A tyrosine on a loop, right beside an aspartate, is the landmark of this site on aminoglycoside N(6')-acetyltransferase type 1. The surface around it mixes acidic side chains with a cluster of aromatic and aliphatic ones, and the binder is an 85-residue helical miniprotein. All the structures and binding outcomes here come from computation, and none has been measured.

Target sequence: MSIVKADASNLKEWVQLSAKLFTDESFDELYKAYADFLITQKEIGFLYRRNNRSVAFINVSIRHDYVNGTDTSPVVFIEALYVLPQYRQQGIARELLSQAEQFAKESGVAQLASDCLLQNTNSELFHKSCGFEEKERVICFVKNVNRGFGLSESDE

Starting binder: MSKEELKKAAKKLAKLAEYMEDNNMNEEERLKIAKKFMTFEEAKEILKYLQGIAQKSNSRKMARLLRYYKSLVHLYDKAEAAKKQ

Co-folded model of the target and the binder:
Amino acid sequence: MSIVKADASNLKEWVQLSAKLFTDESFDELYKAYADFLITQKEIGFLYRRNNRSVAFINVSIRHDYVNGTDTSPVVFIEALYVLPQYRQQGIARELLSQAEQFAKESGVAQLASDCLLQNTNSELFHKSCGFEEKERVICFVKNVNRGFGLSESDE
Amino acid sequence: MSKEELKKAAKKLAKLAEYMEDNNMNEEERLKIAKKFMTFEEAKEILKYLQGIAQKSNSRKMARLLRYYKSLVHLYDKAEAAKKQ
């Protein structure tokens, strides 16, 4: 199948992909954190596989604290979503989002939330272009997961 | 708060958020503990500091910390609004 859950057998691949997103942490730091996730299940990973390699991943968590834009608790939160550049625009992120929705249904939660899109806007350049104002800008996403799919999410 | 005070507060918050998560604390418990370490005004100042750092960083730890800290500031805000009622 195209999507597999992260586990001990694919932990290295999971960390390798994550390191391409989180460039300010060392491989060893990420490896430690991700190995701990397999024990604690604070974050659950799903890997998209193509031609015997992992080319994308999504990490999800169940959050009991307030998440911007949500009105139920707990919610499933998308902690990270990354697709290797050469595999983008092929519907892979949408398939990973469907997996997160399925996880939410299985966990008995009504909402899926994300704020990963800020990472794609080159926030340093954006901050400078807005001047010295301290206004926060947050892009928050919520999708209801009850009773069916209304999928129209795009990869970002 | 000074830059060094903000940095120290942010580190303490990271440990506190981990503790709260490990113990599956509800909103009331989280707020009660947070109030032992900072006021609402301090929490807002720390949030602003963390947002500035996060804009310059591709760190999983920082993204996670910012997400939990936003949630905490919301709890403070909710509690202050309730006092005015």

Each step modifies the best design so far, the reference, and is compared with it.

Step one, Asn58Asp + Ser71Tyr, ranks far lower, with no reliable pose. In the reference, binder loop residue Asn58 pairs its backbone with target Thr23 and Asp24 and also hydrogen-bonds to Thr23. Ser71, on helix 4, hydrogen-bonds to target Asp65 and the backbone of Tyr66. Aspartate may be repelled by Asp24, and tyrosine may be too large for the serine's place.

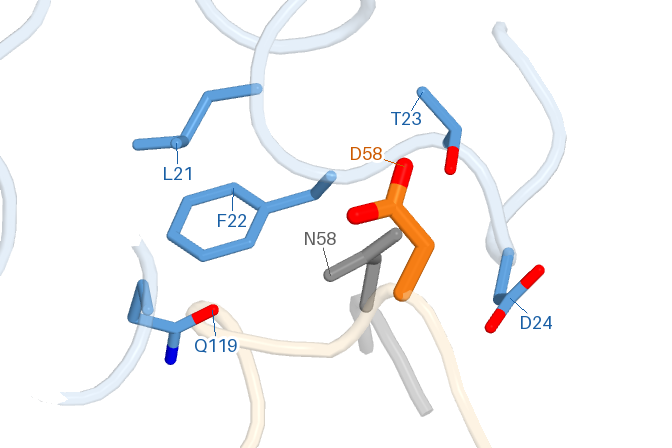
Asn58Asp overlaid on the earlier pose near target Thr23 and Asp24, with the old side chain gray, the new one orange and target residues blue. These views use one predicted model apiece and draw its polar contacts as dashes; only those that persist from model to model count as bonds in the text.

Next, Glu21Pro + Arg67Glu is predicted to impair binding. Binder Arg67 lies against target Phe77 and forms salt bridges with Glu79 and Asp115, so glutamate would swap attraction for repulsion. Proline could also distort helix 1, where Glu21 rests on target Lys42. The variant has no dependable pose to tell these causes apart.

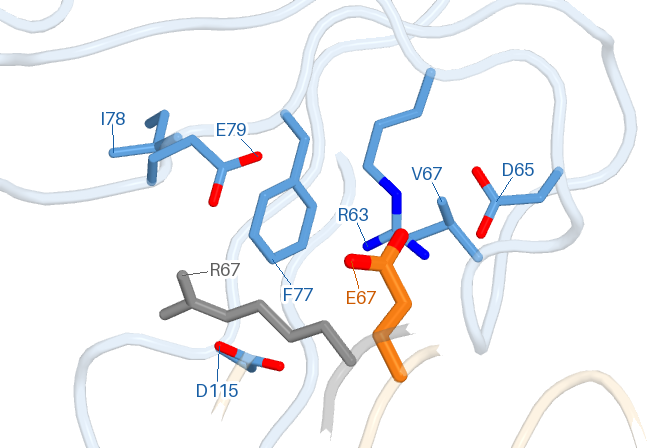
Arg67Glu overlaid on the earlier pose, with target Phe77, Glu79 and Asp115.

With Ala54Asn + Arg64Asp, the predicted effect is strongly negative. Binder Ala54, on helix 3, has no steady target contact, and Arg64, on helix 4, only grazes target Glu43. The variant cannot be placed with confidence, which such sparse contacts hardly explain, although an aspartate near Glu43 and Glu79 is plausibly unwelcome.

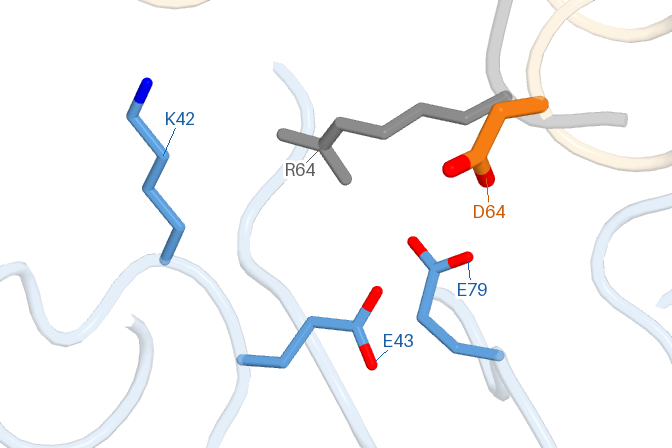
Arg64Asp with target Lys42, Glu43 and Glu79.

Ser57Met + Ser59Arg ranks much lower, and its placement is uncertain. These binder serines flank Asn58, both brushing target Asp24 and Ser59 also Phe22 and Glu25. Arginine looks complementary to those acids, but I suspect that long side chains crowd two closely paired loops.

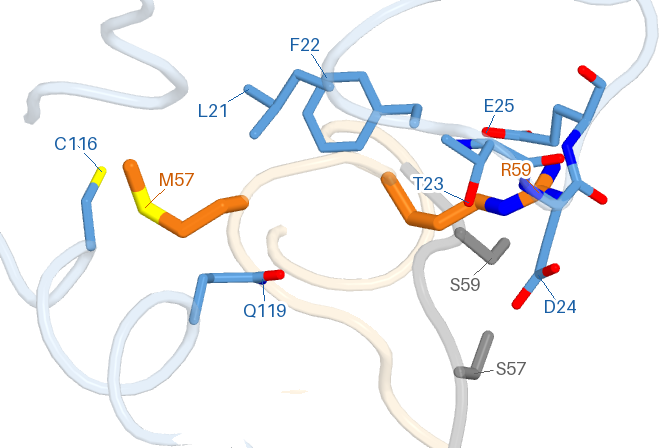
Ser57Met and Ser59Arg overlaid on the earlier pose, along target Phe22 to Glu25.

His74Arg, on its own, is predicted to impair binding. The histidine, on binder helix 4, packs against target Tyr66, while the arginine variant finds no convincing pose. A long, flexible cation seems a poor fit here, though the contacts don't show why.

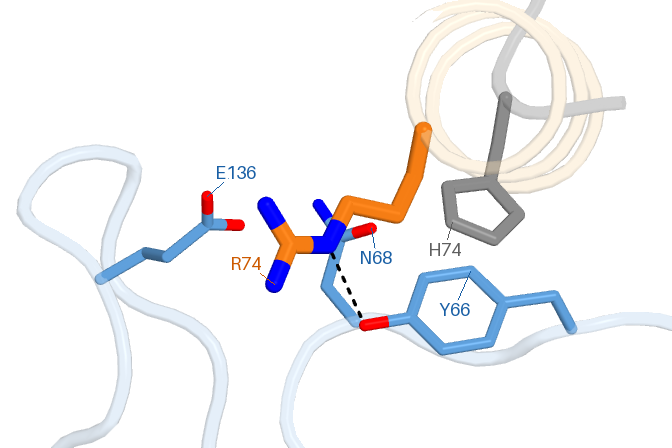
His74Arg with target Tyr66, Asn68 and Glu136.

Glu21Tyr + Arg60Phe ranks higher and becomes the reference. Binder Arg60, early in helix 4, has a salt bridge with target Glu43 but lies against Phe22, Leu30 and Tyr34. Phenylalanine gives up the salt bridge, keeps that packing and the backbone hydrogen bond to Glu25, and reaches Ala33 and Phe37 too. A nonpolar ring probably suits this greasy cluster better than a charge does.

Tyr21 still packs on target Lys42 and adds a backbone hydrogen bond to it, so the credit cannot be assigned to either substitution. Nearby, binder Ser59 now packs on Asp24 and hydrogen-bonds to Glu25, while Lys61 stops packing on Glu25.

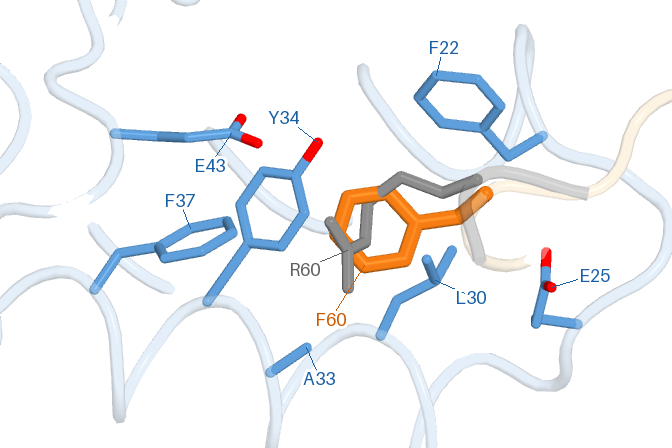
Arg60Phe among target Phe22, Leu30, Ala33, Tyr34 and Phe37.

With Lys70Arg + His74Gly the modelled interface improves, and both are carried forward. On binder helix 4, Lys70 only skims target Asn68 and Asp115, whereas arginine forms a salt bridge with Asp115 and packs on Asn68 and Val138. Its broad guanidinium group may bridge that gap more easily.

Gly74 gives up the packing on target Tyr66, and may be either helpful or merely tolerated. Elsewhere, binder Tyr21 gains contact with target Arg63 and Asp65, and binder Arg30 forms a salt bridge with Asp65, although Ser71 no longer packs there.

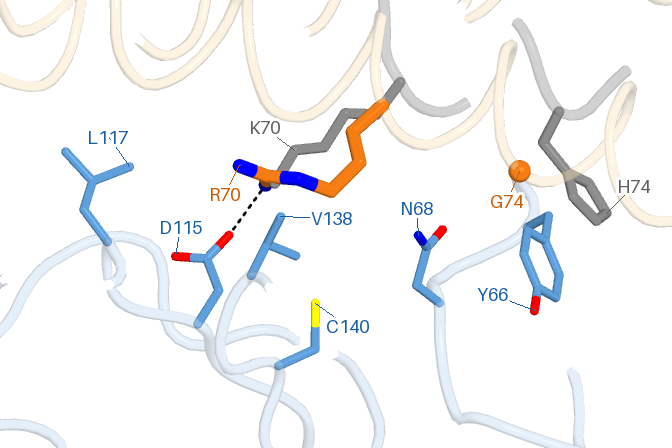
Lys70Arg and His74Gly with target Tyr66, Asn68, Asp115 and Val138.

Asn58Ile + Ser59Asn ranks far below the new reference and yields no trustworthy pose. Isoleucine cannot make a side-chain hydrogen bond to target Thr23, and its branching may strain the binder loop. Asparagine remains polar, but may not fit where Ser59 meets Asp24 and Glu25.

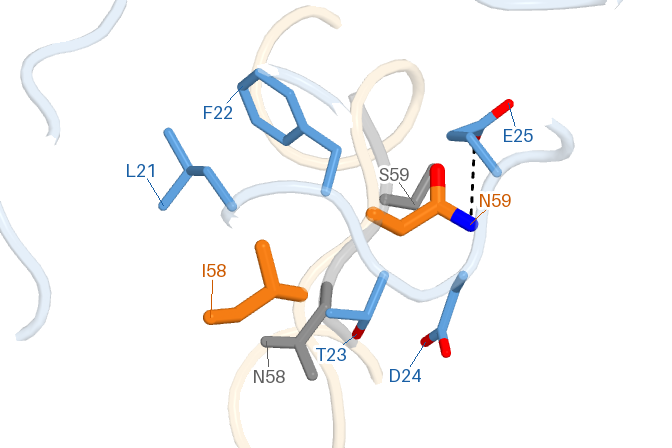
Asn58Ile and Ser59Asn beside target Thr23, Asp24 and Glu25.

For Glu27Gly + Arg64Met, the modelled interface deteriorates sharply. In this reference, binder Arg64 forms salt bridges with both target Glu43 and Glu79, while neutral methionine just brushes Glu43. Glycine removes a faint contact with target Tyr66 and may loosen binder helix 2. Tyr21 also shifts from target Arg63 and Asp65 toward Lys42. The lost salt bridges are the likeliest cause, but are not tested alone.

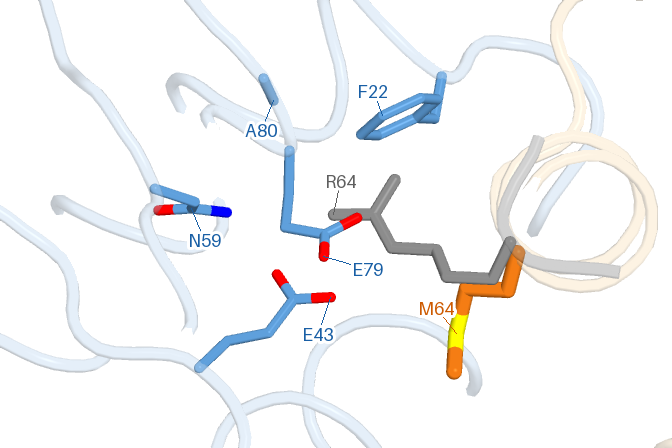
Arg64Met with target Phe22, Glu43 and Glu79.

Ala63Leu is predicted to improve binding and joins the reference. Alanine at this helix 4 position makes no steady target contact, but leucine reaches Phe22, presumably extending the nonpolar patch that binder Phe60 covers. The gain belongs to this one substitution, and comes despite losing Arg30's salt bridge with target Asp65 and Phe60's contact with Ala33.

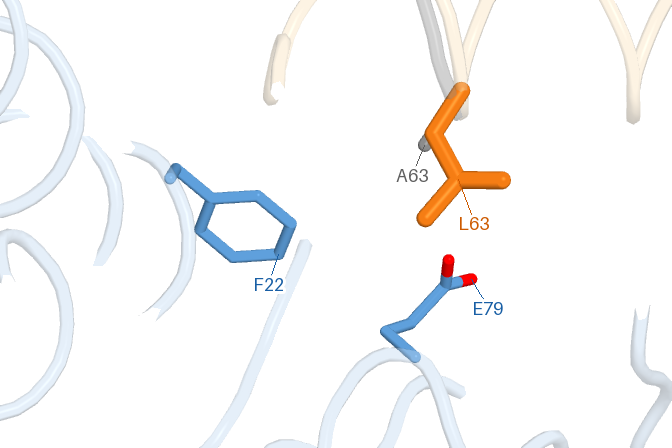
Ala63Leu with target Phe22 and Glu79.

The predicted effect of Arg30Glu + Arg64Trp is large and negative. Binder Arg30, on helix 2, packs on target Asp65, and glutamate puts a like charge beside that acid. Trp64 loses both salt bridges and makes no lasting contact in return. Binder Tyr21 also loses its hydrogen bond to the target Ile62 backbone and its packing on Asp65, and Gln55 leaves target Leu117.

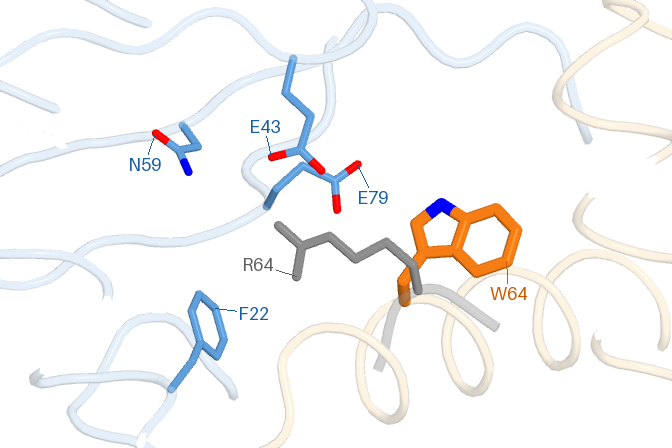
Arg64Trp with target Phe22, Glu43 and Glu79.

Arg64Tyr + Arg67Lys also ranks far lower, with no settled pose. Tyrosine cannot replace binder Arg64's salt bridges. Lysine keeps the charge at 67, but may be unable to span target Glu79 and Asp115 while also bonding to the Glu79 backbone and lying against Phe77. This pair cannot show whether lysine alone would do.

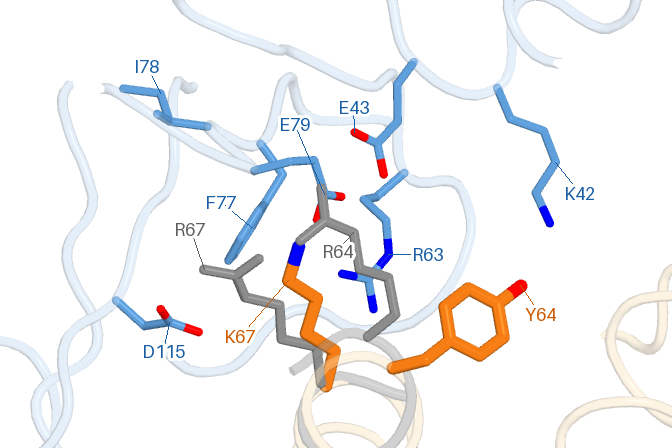
Arg64Tyr and Arg67Lys overlaid on the earlier pose, with target Glu43, Phe77, Glu79 and Asp115.

Leu47Tyr ranks lower. Neither side chain at this position on binder helix 3 makes steady contact with the target, and the only loss is Tyr21's hydrogen bond to the Ile62 backbone. An indirect effect on the binder's own packing is possible, but the contacts leave it open.

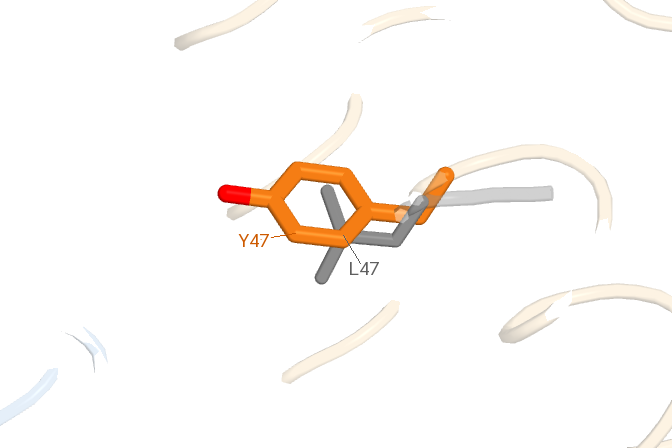
Leu47Tyr, with no target residue close enough to be drawn.

With Leu66Val + Leu75Trp, both on binder helix 4, the modelled interface deteriorates. Valine loses a light touch on target Leu117, while tryptophan turns a marginal contact with Tyr66 into real packing. Binder Glu27 gains contacts with Asp65 and Tyr66, but Tyr21 trades Ile62 and Asp65 for Lys42, and Asp22 loses its salt bridge with Lys42. The new packing apparently does not make up for these losses, or for valine's weaker preference for helices.

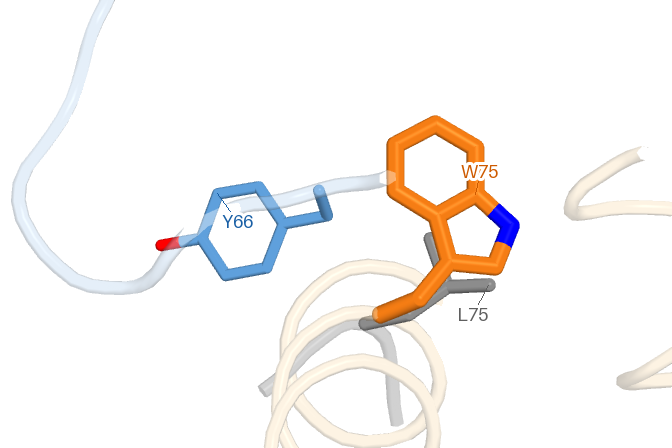
Leu75Trp next to target Tyr66.

Ser59Val + Arg70Ile is predicted to impair binding severely, and no reliable pose emerges. Valine lacks the hydroxyl suited to binder Ser59's hydrogen bond with target Glu25. Isoleucine might pack on target Val138, but cannot replace Arg70's salt bridge with Asp115. Either loss could matter.

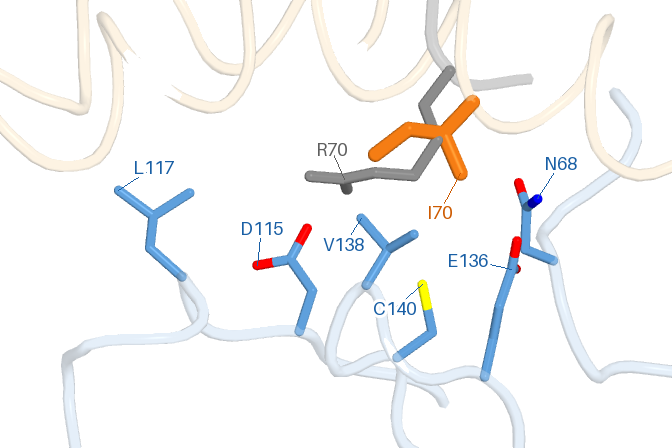
Arg70Ile overlaid on the earlier pose, with target Asn68, Asp115 and Val138.

Asn58Phe ranks far lower, without a credible pose. Here a substitution at binder position 58 stands alone, and it is enough to account for the drop. Asparagine's small polar side chain probably supports the backbone pairing with target Thr23 and Asp24, where a bulky ring would not fit. The earlier aspartate and isoleucine results are consistent with a specific need for asparagine.

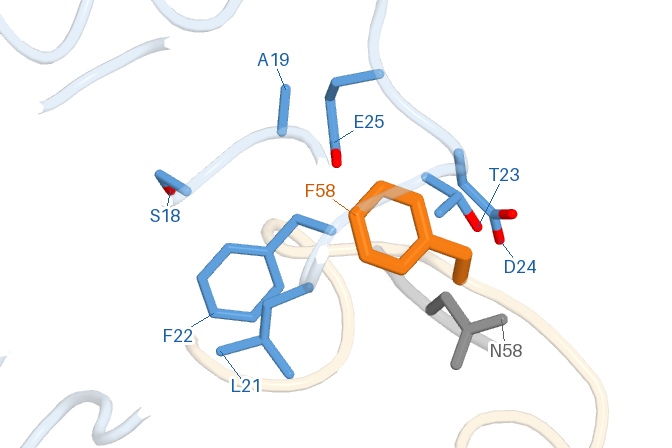
Asn58Phe overlaid on the earlier pose, near target Phe22, Thr23 and Asp24.

The best design is therefore the reference from step ten, carrying Glu21Tyr + Arg60Phe + Ala63Leu + Lys70Arg + His74Gly. It ranks far higher than the start, and its interface is predicted with confidence.

Final binder: MSKEELKKAAKKLAKLAEYMYDNNMNEEERLKIAKKFMTFEEAKEILKYLQGIAQKSNSFKMLRLLRYYRSLVGLYDKAEAAKKQ

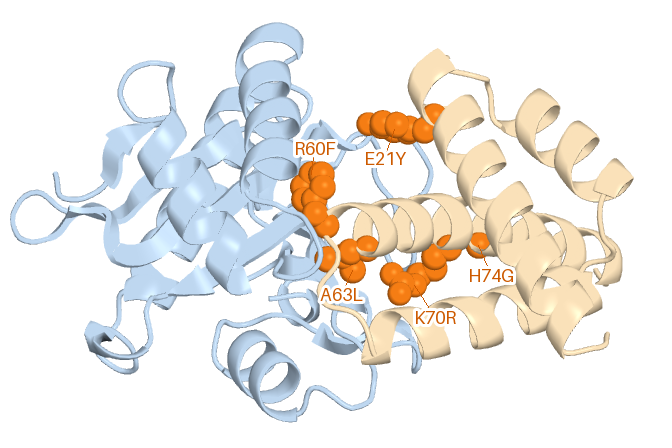
The final complex, with the target pale blue, the binder pale orange and side chains that differ from the start as orange spheres.

For this target, the predictions favor a binder that lays a compact polar loop, Ser57, Asn58 and Ser59, along target Thr23 to Glu25. Beside it they favor nonpolar side chains: binder Phe60 against target Phe22, Leu30, Tyr34 and Phe37, and Leu63 against Phe22. Binder arginines at 64, 67 and 70 then meet target Glu43, Glu79 and Asp115. Around target Asp65 and Tyr66, the favored design has a small hydrogen-bonding Ser71 and an aromatic Tyr21, which also bonds to the Ile62 backbone.

The predictions argue against bulk in the binder loop, acids facing the target's acids, replacing those three arginines, and arginine at 74. Even a position away from the interface, such as 47, can carry a cost. Most of these preferences come from paired substitutions, so the firmest are those tested singly, notably leucine over alanine at 63 and asparagine over phenylalanine at 58.